# Reading the interface of a minibinder with a Peptidase C83 domain

The target was the Peptidase C83 domain of glutathione gamma-glutamylcysteinyltransferase 3 from Lotus japonicus.

Target sequence: MASAGLYRRVLPSPPAIDFASPEGKKIFVEALGQGTMEGFFKLVSYYQTQSEPAYCGLATLTVVLNALSIDPGRKWKGPWRWFDDSMLDCCEPLEKIKVQGITFGKVACLARCNGAHVEAFRSNESTVSDFRDRVISCCSSEDRHLIVSYHRSGLKQTGEGHFSPIGGYHAERDMVLILDVTRYKYPPHWVPLTLLWDAMNTIDRATGLQRGYMIISKLKR

Starting minibinder sequence: SVLVDLNELDKADDYIALFILKGGSGDDPPHSASGLESLLADVDKALDKAQEAGKKTVEISKETLKKVREFFEFIGVPLDIKEQ

Computed backbone of the complex, before any changes:
Amino acid sequence: MASAGLYRRVLPSPPAIDFASPEGKKIFVEALGQGTMEGFFKLVSYYQTQSEPAYCGLATLTVVLNALSIDPGRKWKGPWRWFDDSMLDCCEPLEKIKVQGITFGKVACLARCNGAHVEAFRSNESTVSDFRDRVISCCSSEDRHLIVSYHRSGLKQTGEGHFSPIGGYHAERDMVLILDVTRYKYPPHWVPLTLLWDAMNTIDRATGLQRGYMIISKLKR
Amino acid sequence: SVLVDLNELDKADDYIALFILKGGSGDDPPHSASGLESLLADVDKALDKAQEAGKKTVEISKETLKKVREFFEFIGVPLDIKEQ
């Protein structure tokens, strides 16, 4: 007799380490003590499952905008004024995104359109050293969150292009926490920073441009 | 049996899984709750086997591919999985 699985895919380990595993918990405690889990608490408070198979970019941005306490300026449901991934419609029709997904540049557009400041870096505009420094900076703060655009095959995962927010950093192992918004497929997981960089340093066939990462924060008042 | 692209079948898996997760089903047997769960299990097993073998194509039965195509028609998604 087999028990029901929680996730639809087996997380490839290595290279990933399941966040909820004994080893994942040890990494979390160490990273927390190092001050590089500061953004995790706001992100996890709004961590959600993407509402459509093609909405990983929208769901990722939704988590980040809510973690930054940015007001969508309209009601979601009842008294709540939180972003939902179906609200992110100001740069491309949602019906098109539902079929085709969304590109790196369009996620940046949606962030700006919804009142965020965005620093976007394609992999050919950055180095792995710059990426590491910016991950450390974002993970040491609640005020700035980092979104990665990468190809899942670089992590030995099934699927193609994907977006996730980065929830933390562990210095000794040089690992980052991926808060995967496809929550029915993979758990949150730690991956080597350099492997994630290699997965970002790829061409998105939809644009002919490289993938990358972006840093989202509130607009200065 | 036939060969299909791993990432195309993985996409189909996502559609089936999310449809079920959101409580979706049809009235008729091929798209009943149990029918969709059976289809998802068949697709999952094929993907797991291909992934463990490090392959970029997946071997599935013609019946399974037909059910996946019928599911896309059922939910109105204009996706097609091509035989390799």
């Amino acid at each position: 007799m087999a028990s029901a699985g929680l996730y639809r895919r087996v997380l490839p380990s290595p290279p990933a380490i399941d966040f909820a595993s004994p080893e994942g918990k040890k990494i979390f405690v160490e990273a927390l003590g190092q001050g590089t889990m500061e953004g995790f608490f706001k992100l996890v408070s709004y961590y959600q499952t993407q509402s459509e198979p093609a909405y990983c970019g929208l769901a990722t941005l939704t988590v980040v905008l809510n973690a930054l306490s940015i007001d969508p300026g309209r009601k979601w449901k009842g008294p709540w004024r939180w972003f939902d991934d179906s609200m992110l419609d100001c740069c491309e029709p949602l019906e098109k995104i539902k079929v085709q997904g969304i590109t790196f540049g369009k996620v940046a557009c949606l962030a700006r359109c919804n009142g965020a400041h965005v620093e976007a870096f394609r992999s050919n505009e950055s180095t792995v050293s710059d990426f590491r420094d910016r991950v450390i900076s974002c993970c040491s703060s609640e005020d700035r969150h980092l979104i990665v655009s990468y190809h899942r095959s670089g992590l030995k995962q099934t699927g193609e292009g994907h977006f996730s927010p980065i929830g933390g950093y562990h210095a000794e192992r040089d690992m980052v926490l991926i808060l995967d918004v496809t929550r029915y497929k993979y758990p949150p997981h730690w991956v080597p920073l350099t492997l994630l960089w290699d997965a970002m340093n790829t061409i998105d066939r939809a644009t002919g441009l490289q993938r990358g990462y972006m840093i989202i924060s509130k607009l200065k008042r | 049996s036939v060969l299909v692209d791993l990432n195309e079948l993985d996409k189909a898996d996502d559609y089936i899984a999310l449809f079920i997760l959101k409580g979706g089903s049809g009235d008729d047997p091929p798209h009943s709750a149990s029918g969709l769960e059976s289809l998802l299990a068949d697709v999952d097993k094929a993907l797991d086997k291909a992934q463990e073998a490090g392959k970029k194509t997946v071997e599935i039965s013609k019946e399974t591919l037909k059910k996946v195509r019928e599911f896309f028609e059922f939910i109105g998604v204009p996706l097609d999985i091509k035989e390799q």

Every verdict on binding here is a prediction from a modelled interface, with structures and outcomes alike computed rather than measured.

## Helix 1 and its partner helix

The first mutant combined D10L, D48E and Q51T, which left the binder's predicted hold far looser than that of the starting design, our baseline. On helix 1, Asp10 had hydrogen-bonded to target Thr158 and formed a salt bridge with target Lys185. On helix 2, Asp48 had paired with target Arg9, and Gln51 had bonded to the backbone of target Lys156. The mutant could not be placed reliably. Leucine cannot make Asp10's polar contacts, but any of the three mutations could have been responsible.

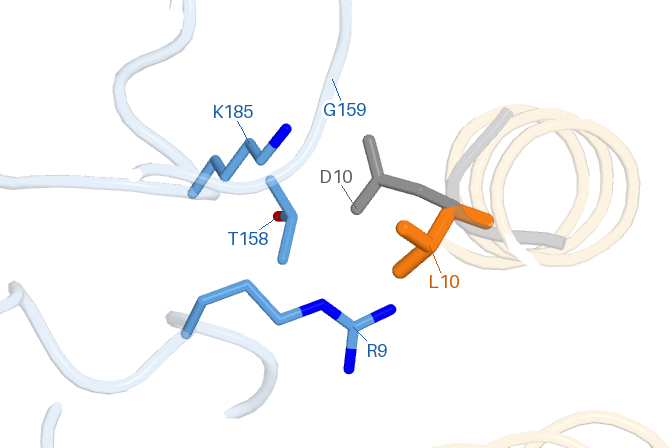
Here is D10L, with the old side chain in gray, the new one in orange, and target Arg9, Thr158, Gly159 and Lys185 in blue. In every panel, a dashed line is a polar contact in that particular model; the discussion ignores those that don't recur across predictions.

With N7H, D10R and A17Q, predicted affinity decreased sharply. Binder Asn7 had bonded to the backbone of target Gly159, and Ala17 had rested against target Arg8 and Tyr184. Again, no trustworthy pose emerged. One plausible reading is that arginine at position 10 brought a positive charge to where target Lys185 had met a negative one.

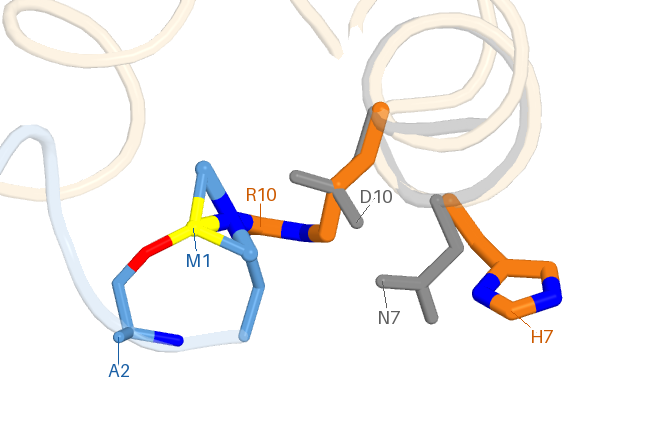
D10R and N7H appear with target Met1 and Ala2, the old binder laid onto the new pose.

L21D, on its own, seemed to hurt predicted binding. Leu21 of helix 1 had only grazed target Tyr184, and the mutant's placement was uncertain, so the contacts explained little. A charged group may have been costly in a spot suited to a greasy one.

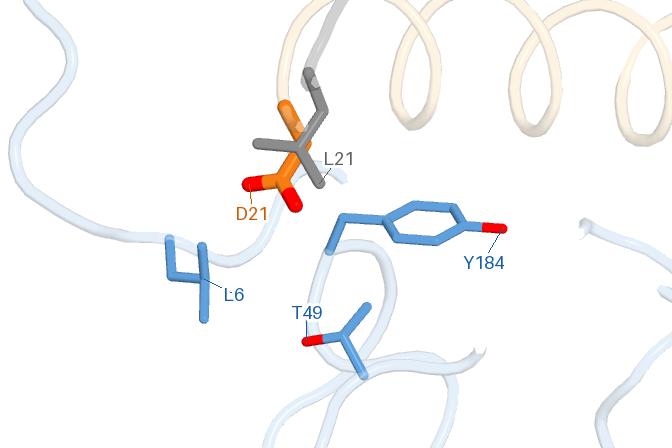
L21D is shown with target Leu6, Thr49 and Tyr184.

N7H, A17Q and L18T added up to a neutral change in predicted binding. Binder His7 kept the hydrogen bond to target Gly159, Gln17 still lay against target Arg8 and Tyr184, and Thr18 met target Glu52, Pro53 and Tyr184 as leucine had. Notice that N7H and A17Q were tolerated here, which cast suspicion on D10R in the second mutant.

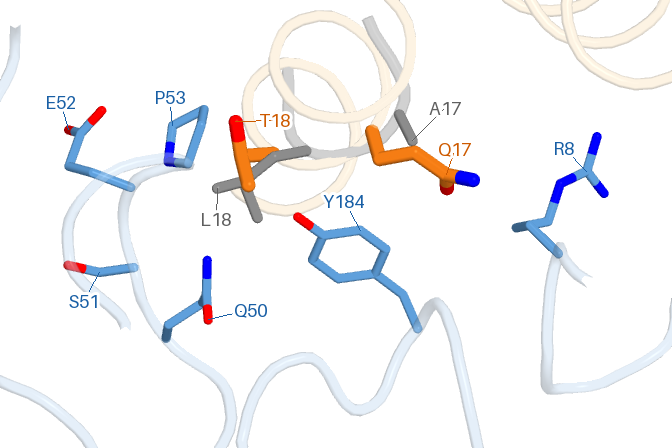
L18T and A17Q are drawn with target Arg8, Glu52, Pro53 and Tyr184.

For the L6S mutant, predicted affinity stayed level with the baseline. The binder's Leu6 had leaned on target Thr158, whereas the small serine found no lasting partner. Next door, binder Asn7 switched its hydrogen bond from target Gly159 to Glu160. The leucine contact therefore looked dispensable.

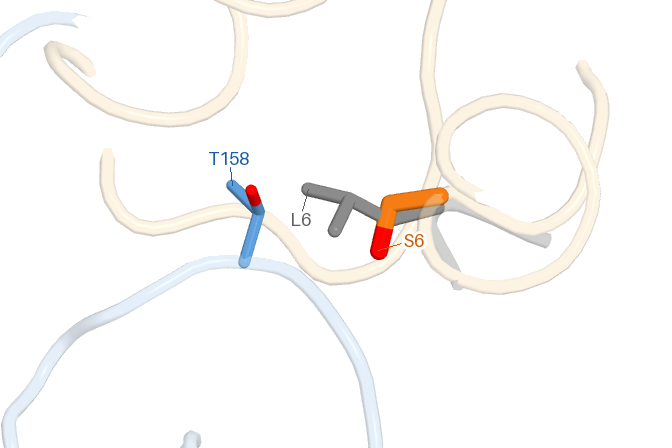
L6S is shown beside target Thr158.

N7L, D10Y and D13W left the modelled hold looser, with no dependable pose to inspect. Leucine lacked the polar group of binder Asn7, tyrosine lacked the charge of Asp10, and tryptophan added bulk where Asp13 had only brushed target Arg8 and Arg9. Every mutant that replaced Asp10 had now lost ground, though always with other mutations alongside.

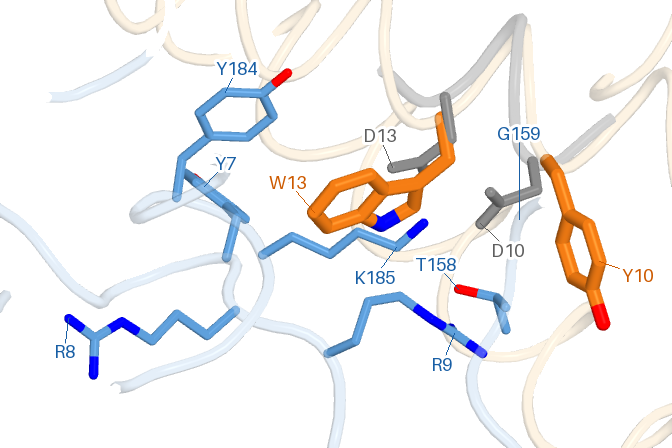
D13W and D10Y appear among target Arg8, Arg9, Thr158, Tyr184 and Lys185.

## Helix 2 and the target loop around Arg9

The A50S mutant's predicted affinity was maintained. Neither alanine nor serine at this helix 2 position made steady contact with the target, so the added hydroxyl apparently had little to offer. Our baseline was still the starting design.

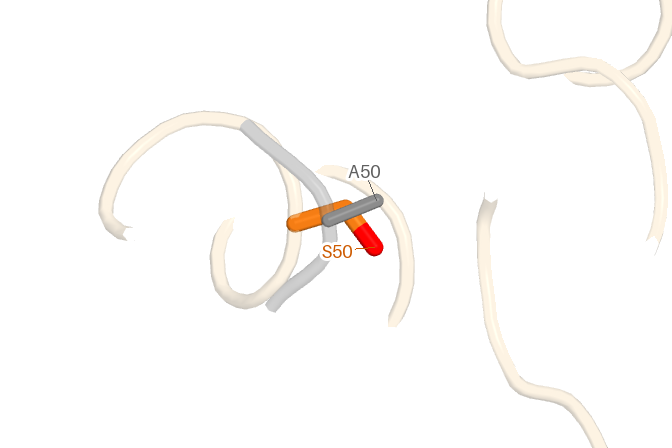
A50S is shown with no target residue near enough to draw.

D44N seemed to help predicted binding a great deal, and it became the baseline. Binder Asp44 had formed salt bridges with target Arg8 and Arg9. Asn44 gave those up, stayed against Arg9 and hydrogen-bonded to the backbone of target Tyr7. Meanwhile, binder Asp10 gained a salt bridge to target Arg9, and Asp14 a hydrogen bond to target Tyr184.

Why might that trade have paid? Asparagine is about the size of aspartate, but its amide can donate hydrogen bonds as well as accept them. It may have fixed the loop's backbone more precisely than a charge attracting flexible arginines could.

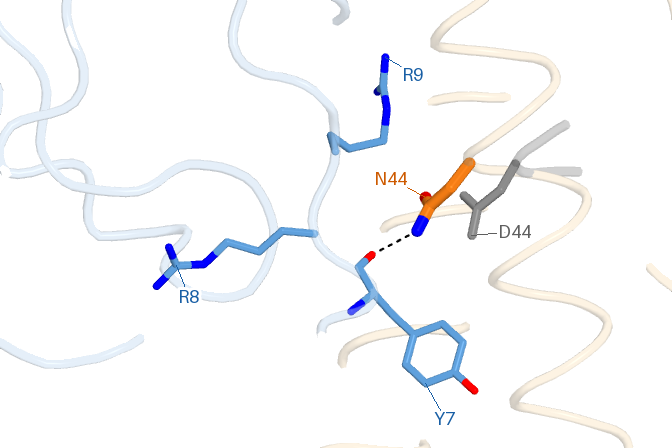
D44N is drawn with target Tyr7, Arg8 and Arg9.

P30S, Q51D and R69K amounted to a predicted setback. In the new baseline, binder Gln51 bonded to target Arg9, Tyr186 and the Val10 backbone, and touched Pro12 and Thr158. The shorter Asp51 made a salt bridge with Arg9 but otherwise kept only Thr158, and binder Asn44 lost its bond to target Tyr7. Positions 30 and 69 had no steady target contacts, making Q51D the likeliest cause.

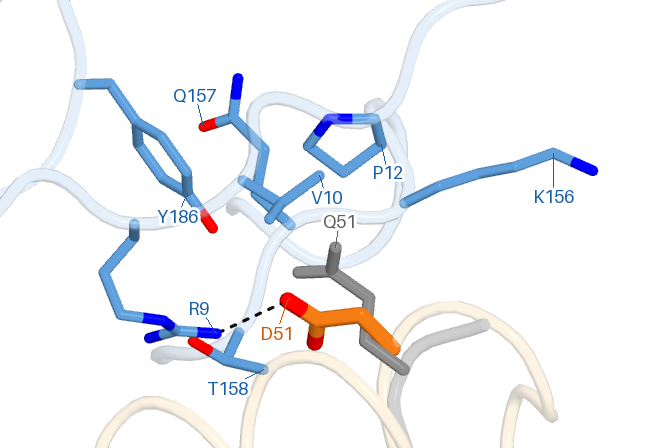
Q51D appears with target Arg9, Val10, Pro12, Thr158 and Tyr186.

For the mutant with L21T, L40M and N44Q, predicted affinity fell far below the baseline. Binder Leu40 and Asn44 had both engaged target Tyr7, but Met40 and Gln44 both bonded to target Arg8 instead. Thr21 lost leucine's faint touch on the target, and binder Asp10 and Asp14 lost salt bridges to target Arg9 and Lys185, respectively. Glutamine carries the same amide one carbon farther out, so reach may have mattered, although it was not tested alone.

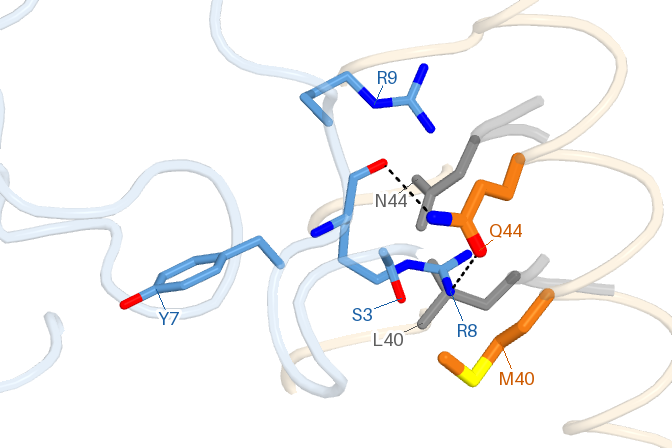
N44Q and L40M are shown with target Tyr7, Arg8 and Arg9.

## The middle of helix 1 and target Tyr184

A17G left the predicted hold far looser than the baseline's. The methyl group of binder Ala17 had sat against target Tyr184. Glycine lost that contact, and binder Asp14 also stopped packing against the same tyrosine. Because glycine tends to destabilize helices, the cost may have come from both lost packing and a floppier helix 1.

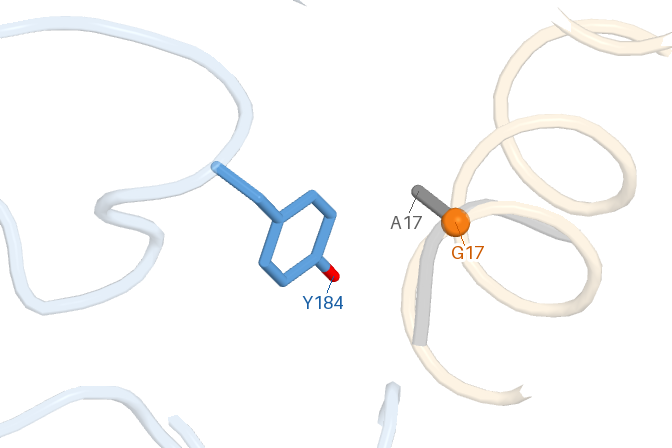
A17G is drawn beside target Tyr184.

With L6I, D13Y and P30Q, predicted affinity increased, and all three mutations entered the baseline. Binder Asp13 had scarcely reached the target, whereas Tyr13 lay against target Arg9, Tyr184 and Lys185. Ile6 touched target Thr158 as leucine had, and Gln30 stayed out of contact in its loop. Binder Asn44 moved its hydrogen bond from target Tyr7 to Arg9. An aromatic ring suits the long side chains of arginine and lysine, so D13Y was the plausible contributor, though it had company.

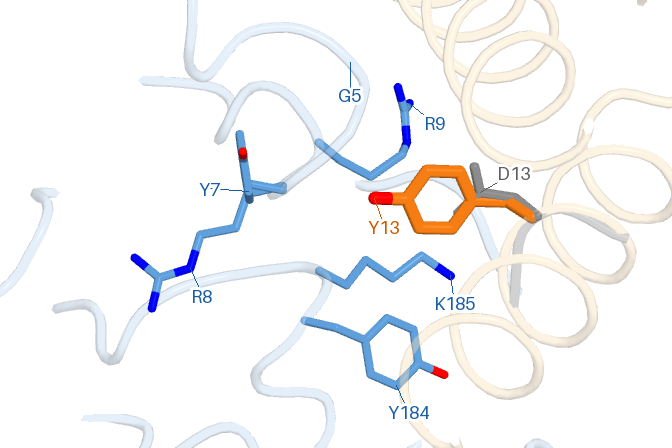
D13Y appears among target Tyr7, Arg9, Tyr184 and Lys185.

Y13D, L40M and L47T seemed to hurt predicted binding badly. Back as aspartate, binder position 13 exchanged its broad packing for salt bridges with target Arg8 and Arg9. Met40 again engaged target Arg8, Thr47 kept leucine's contact with target Arg9, and binder Asp14 lost its pairing with target Lys185. This fitted a useful role for Tyr13, but Met40 had now appeared in two large losses, so the blame could not be assigned.

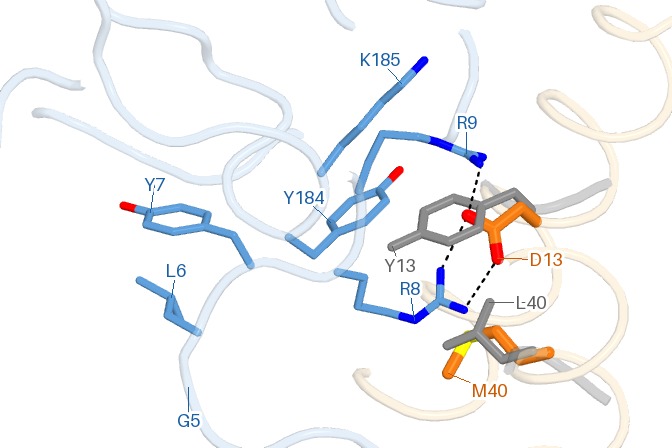
Y13D and L40M are shown with target Arg8, Arg9, Tyr184 and Lys185.

## The edges of the interface, near target Val10 and Pro53

A33K, D48N and D80E amounted to a slight predicted improvement and were carried forward. Binder Asp48 had formed a salt bridge with target Arg9 and touched Val10. Asn48 hydrogen-bonded to both, reaching Val10 through its backbone, while binder Asn44 gained a bond to the backbone of target Arg8. Lys33 and Glu80 had no steady target partner. The pattern echoed D44N, although this small gain belonged to the trio.

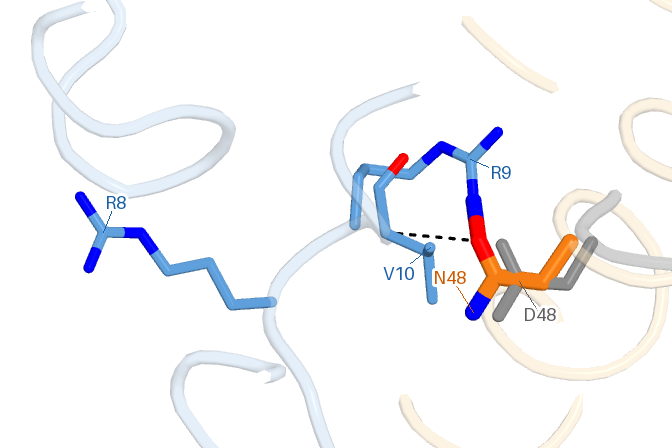
D48N is drawn with target Arg8, Arg9 and Val10.

For the mutant with Q51D, K55A and K82E, predicted affinity fell relative to that baseline. Binder Asp51 again paired with target Arg9, giving up glutamine's backbone bond to target Val10 and its packing with Pro12 and Thr158. Both replaced lysines sat in binder loops without steady target contacts. Two losses with different companions strengthened the inference that position 51 benefited from glutamine's length and amide.

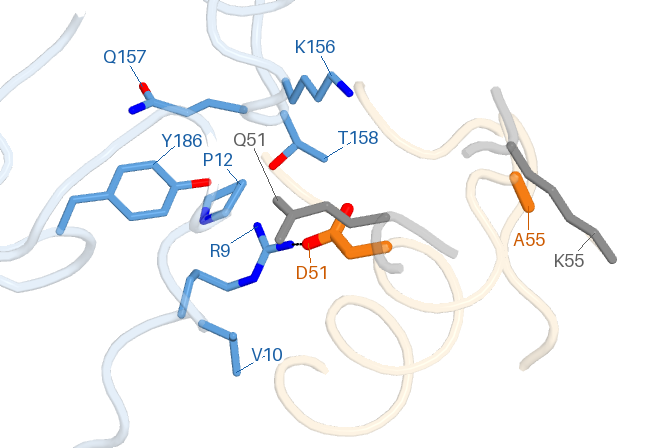
Q51D and K55A appear with target Arg9, Val10, Pro12 and Thr158.

Y15H left the predicted hold about as it was, and was not kept. On helix 1, histidine rested against target Pro53 just as tyrosine had. Either flat ring apparently gave the proline an adequate surface.

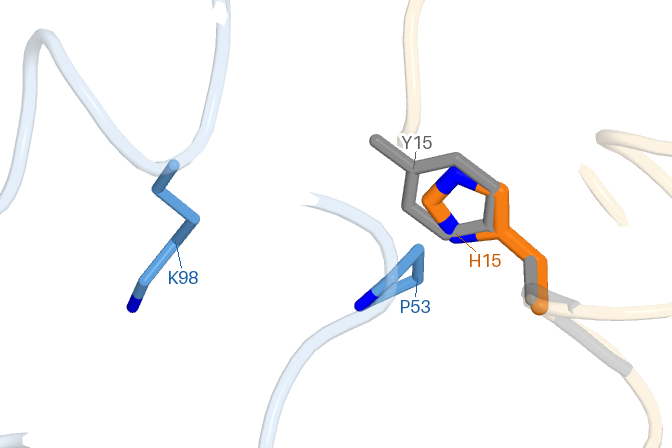
Y15H is shown with target Pro53 and Lys98.

With Q30S, E73K and P78E, predicted affinity was maintained, and the baseline stood. Binder positions 30 and 78 lay in loops and position 73 in helix 3. None engaged the target steadily before or after, which probably explained why even a charge reversal made little difference.

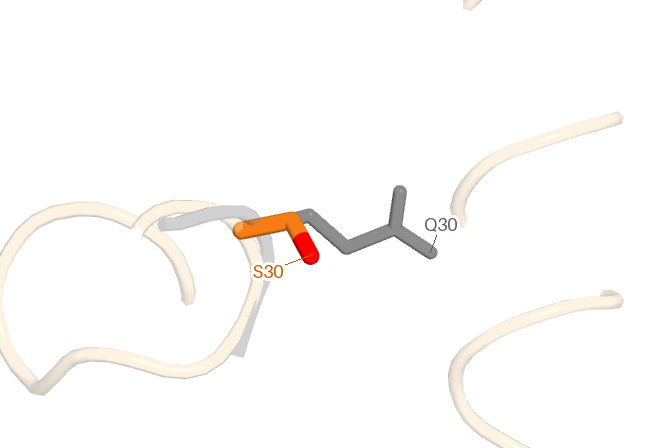
Q30S appears alone, with no target residue close enough to draw.

## What this target wanted

The best design overall carried L6I, D13Y, P30Q, A33K, D44N, D48N and D80E. It had a confidently modelled interface and was predicted to bind far better than the start.

Its sequence: SVLVDINELDKAYDYIALFILKGGSGDDPQHSKSGLESLLADVNKALNKAQEAGKKTVEISKETLKKVREFFEFIGVPLEIKEQ

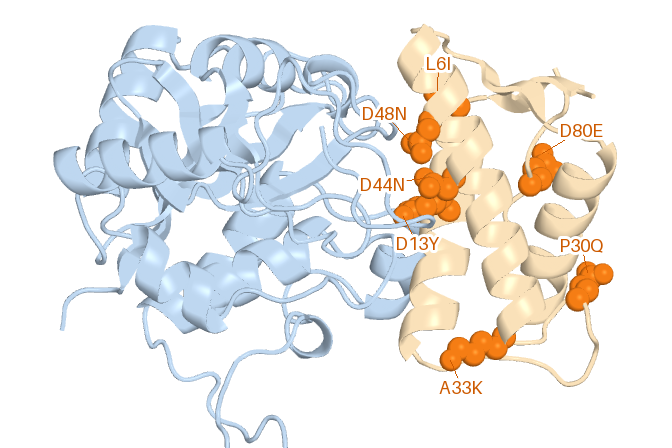
The whole final complex shows the target in pale blue, the binder in pale orange, and side chains that differ from the start as orange spheres.

So what should we take away? On helix 2, the predictions favored neutral amides able to bond to the target backbone from Leu6 to Val10. Binder Asn44 had the clearest support, followed by Gln51 and, more tentatively, Asn48. Target Arg8 and Arg9 might seem to invite acids, yet designs with aspartate at binder position 13, 44, 48 or 51 fared less well than their counterparts in the final design's style.

On helix 1, the predictions favored packing around target Tyr184, with tyrosine at 13, at least a methyl group at 17 and leucine at 21. They also favored keeping Asp10 against target Thr158 and Lys185, though that evidence came only from combined mutations. Binder Asp14 and Lys22 formed salt bridges with target Lys185 and Glu52, respectively, but were never varied. Positions 6, 7, 15 and 18 each tolerated a substitution.

The predictions argued directly against glycine at 17 and aspartate at 21, and less directly against methionine at 40 and glutamine at 44. Above all, they favored side chains whose length and hydrogen bonding fitted the target's loops over those that simply offered an opposite charge.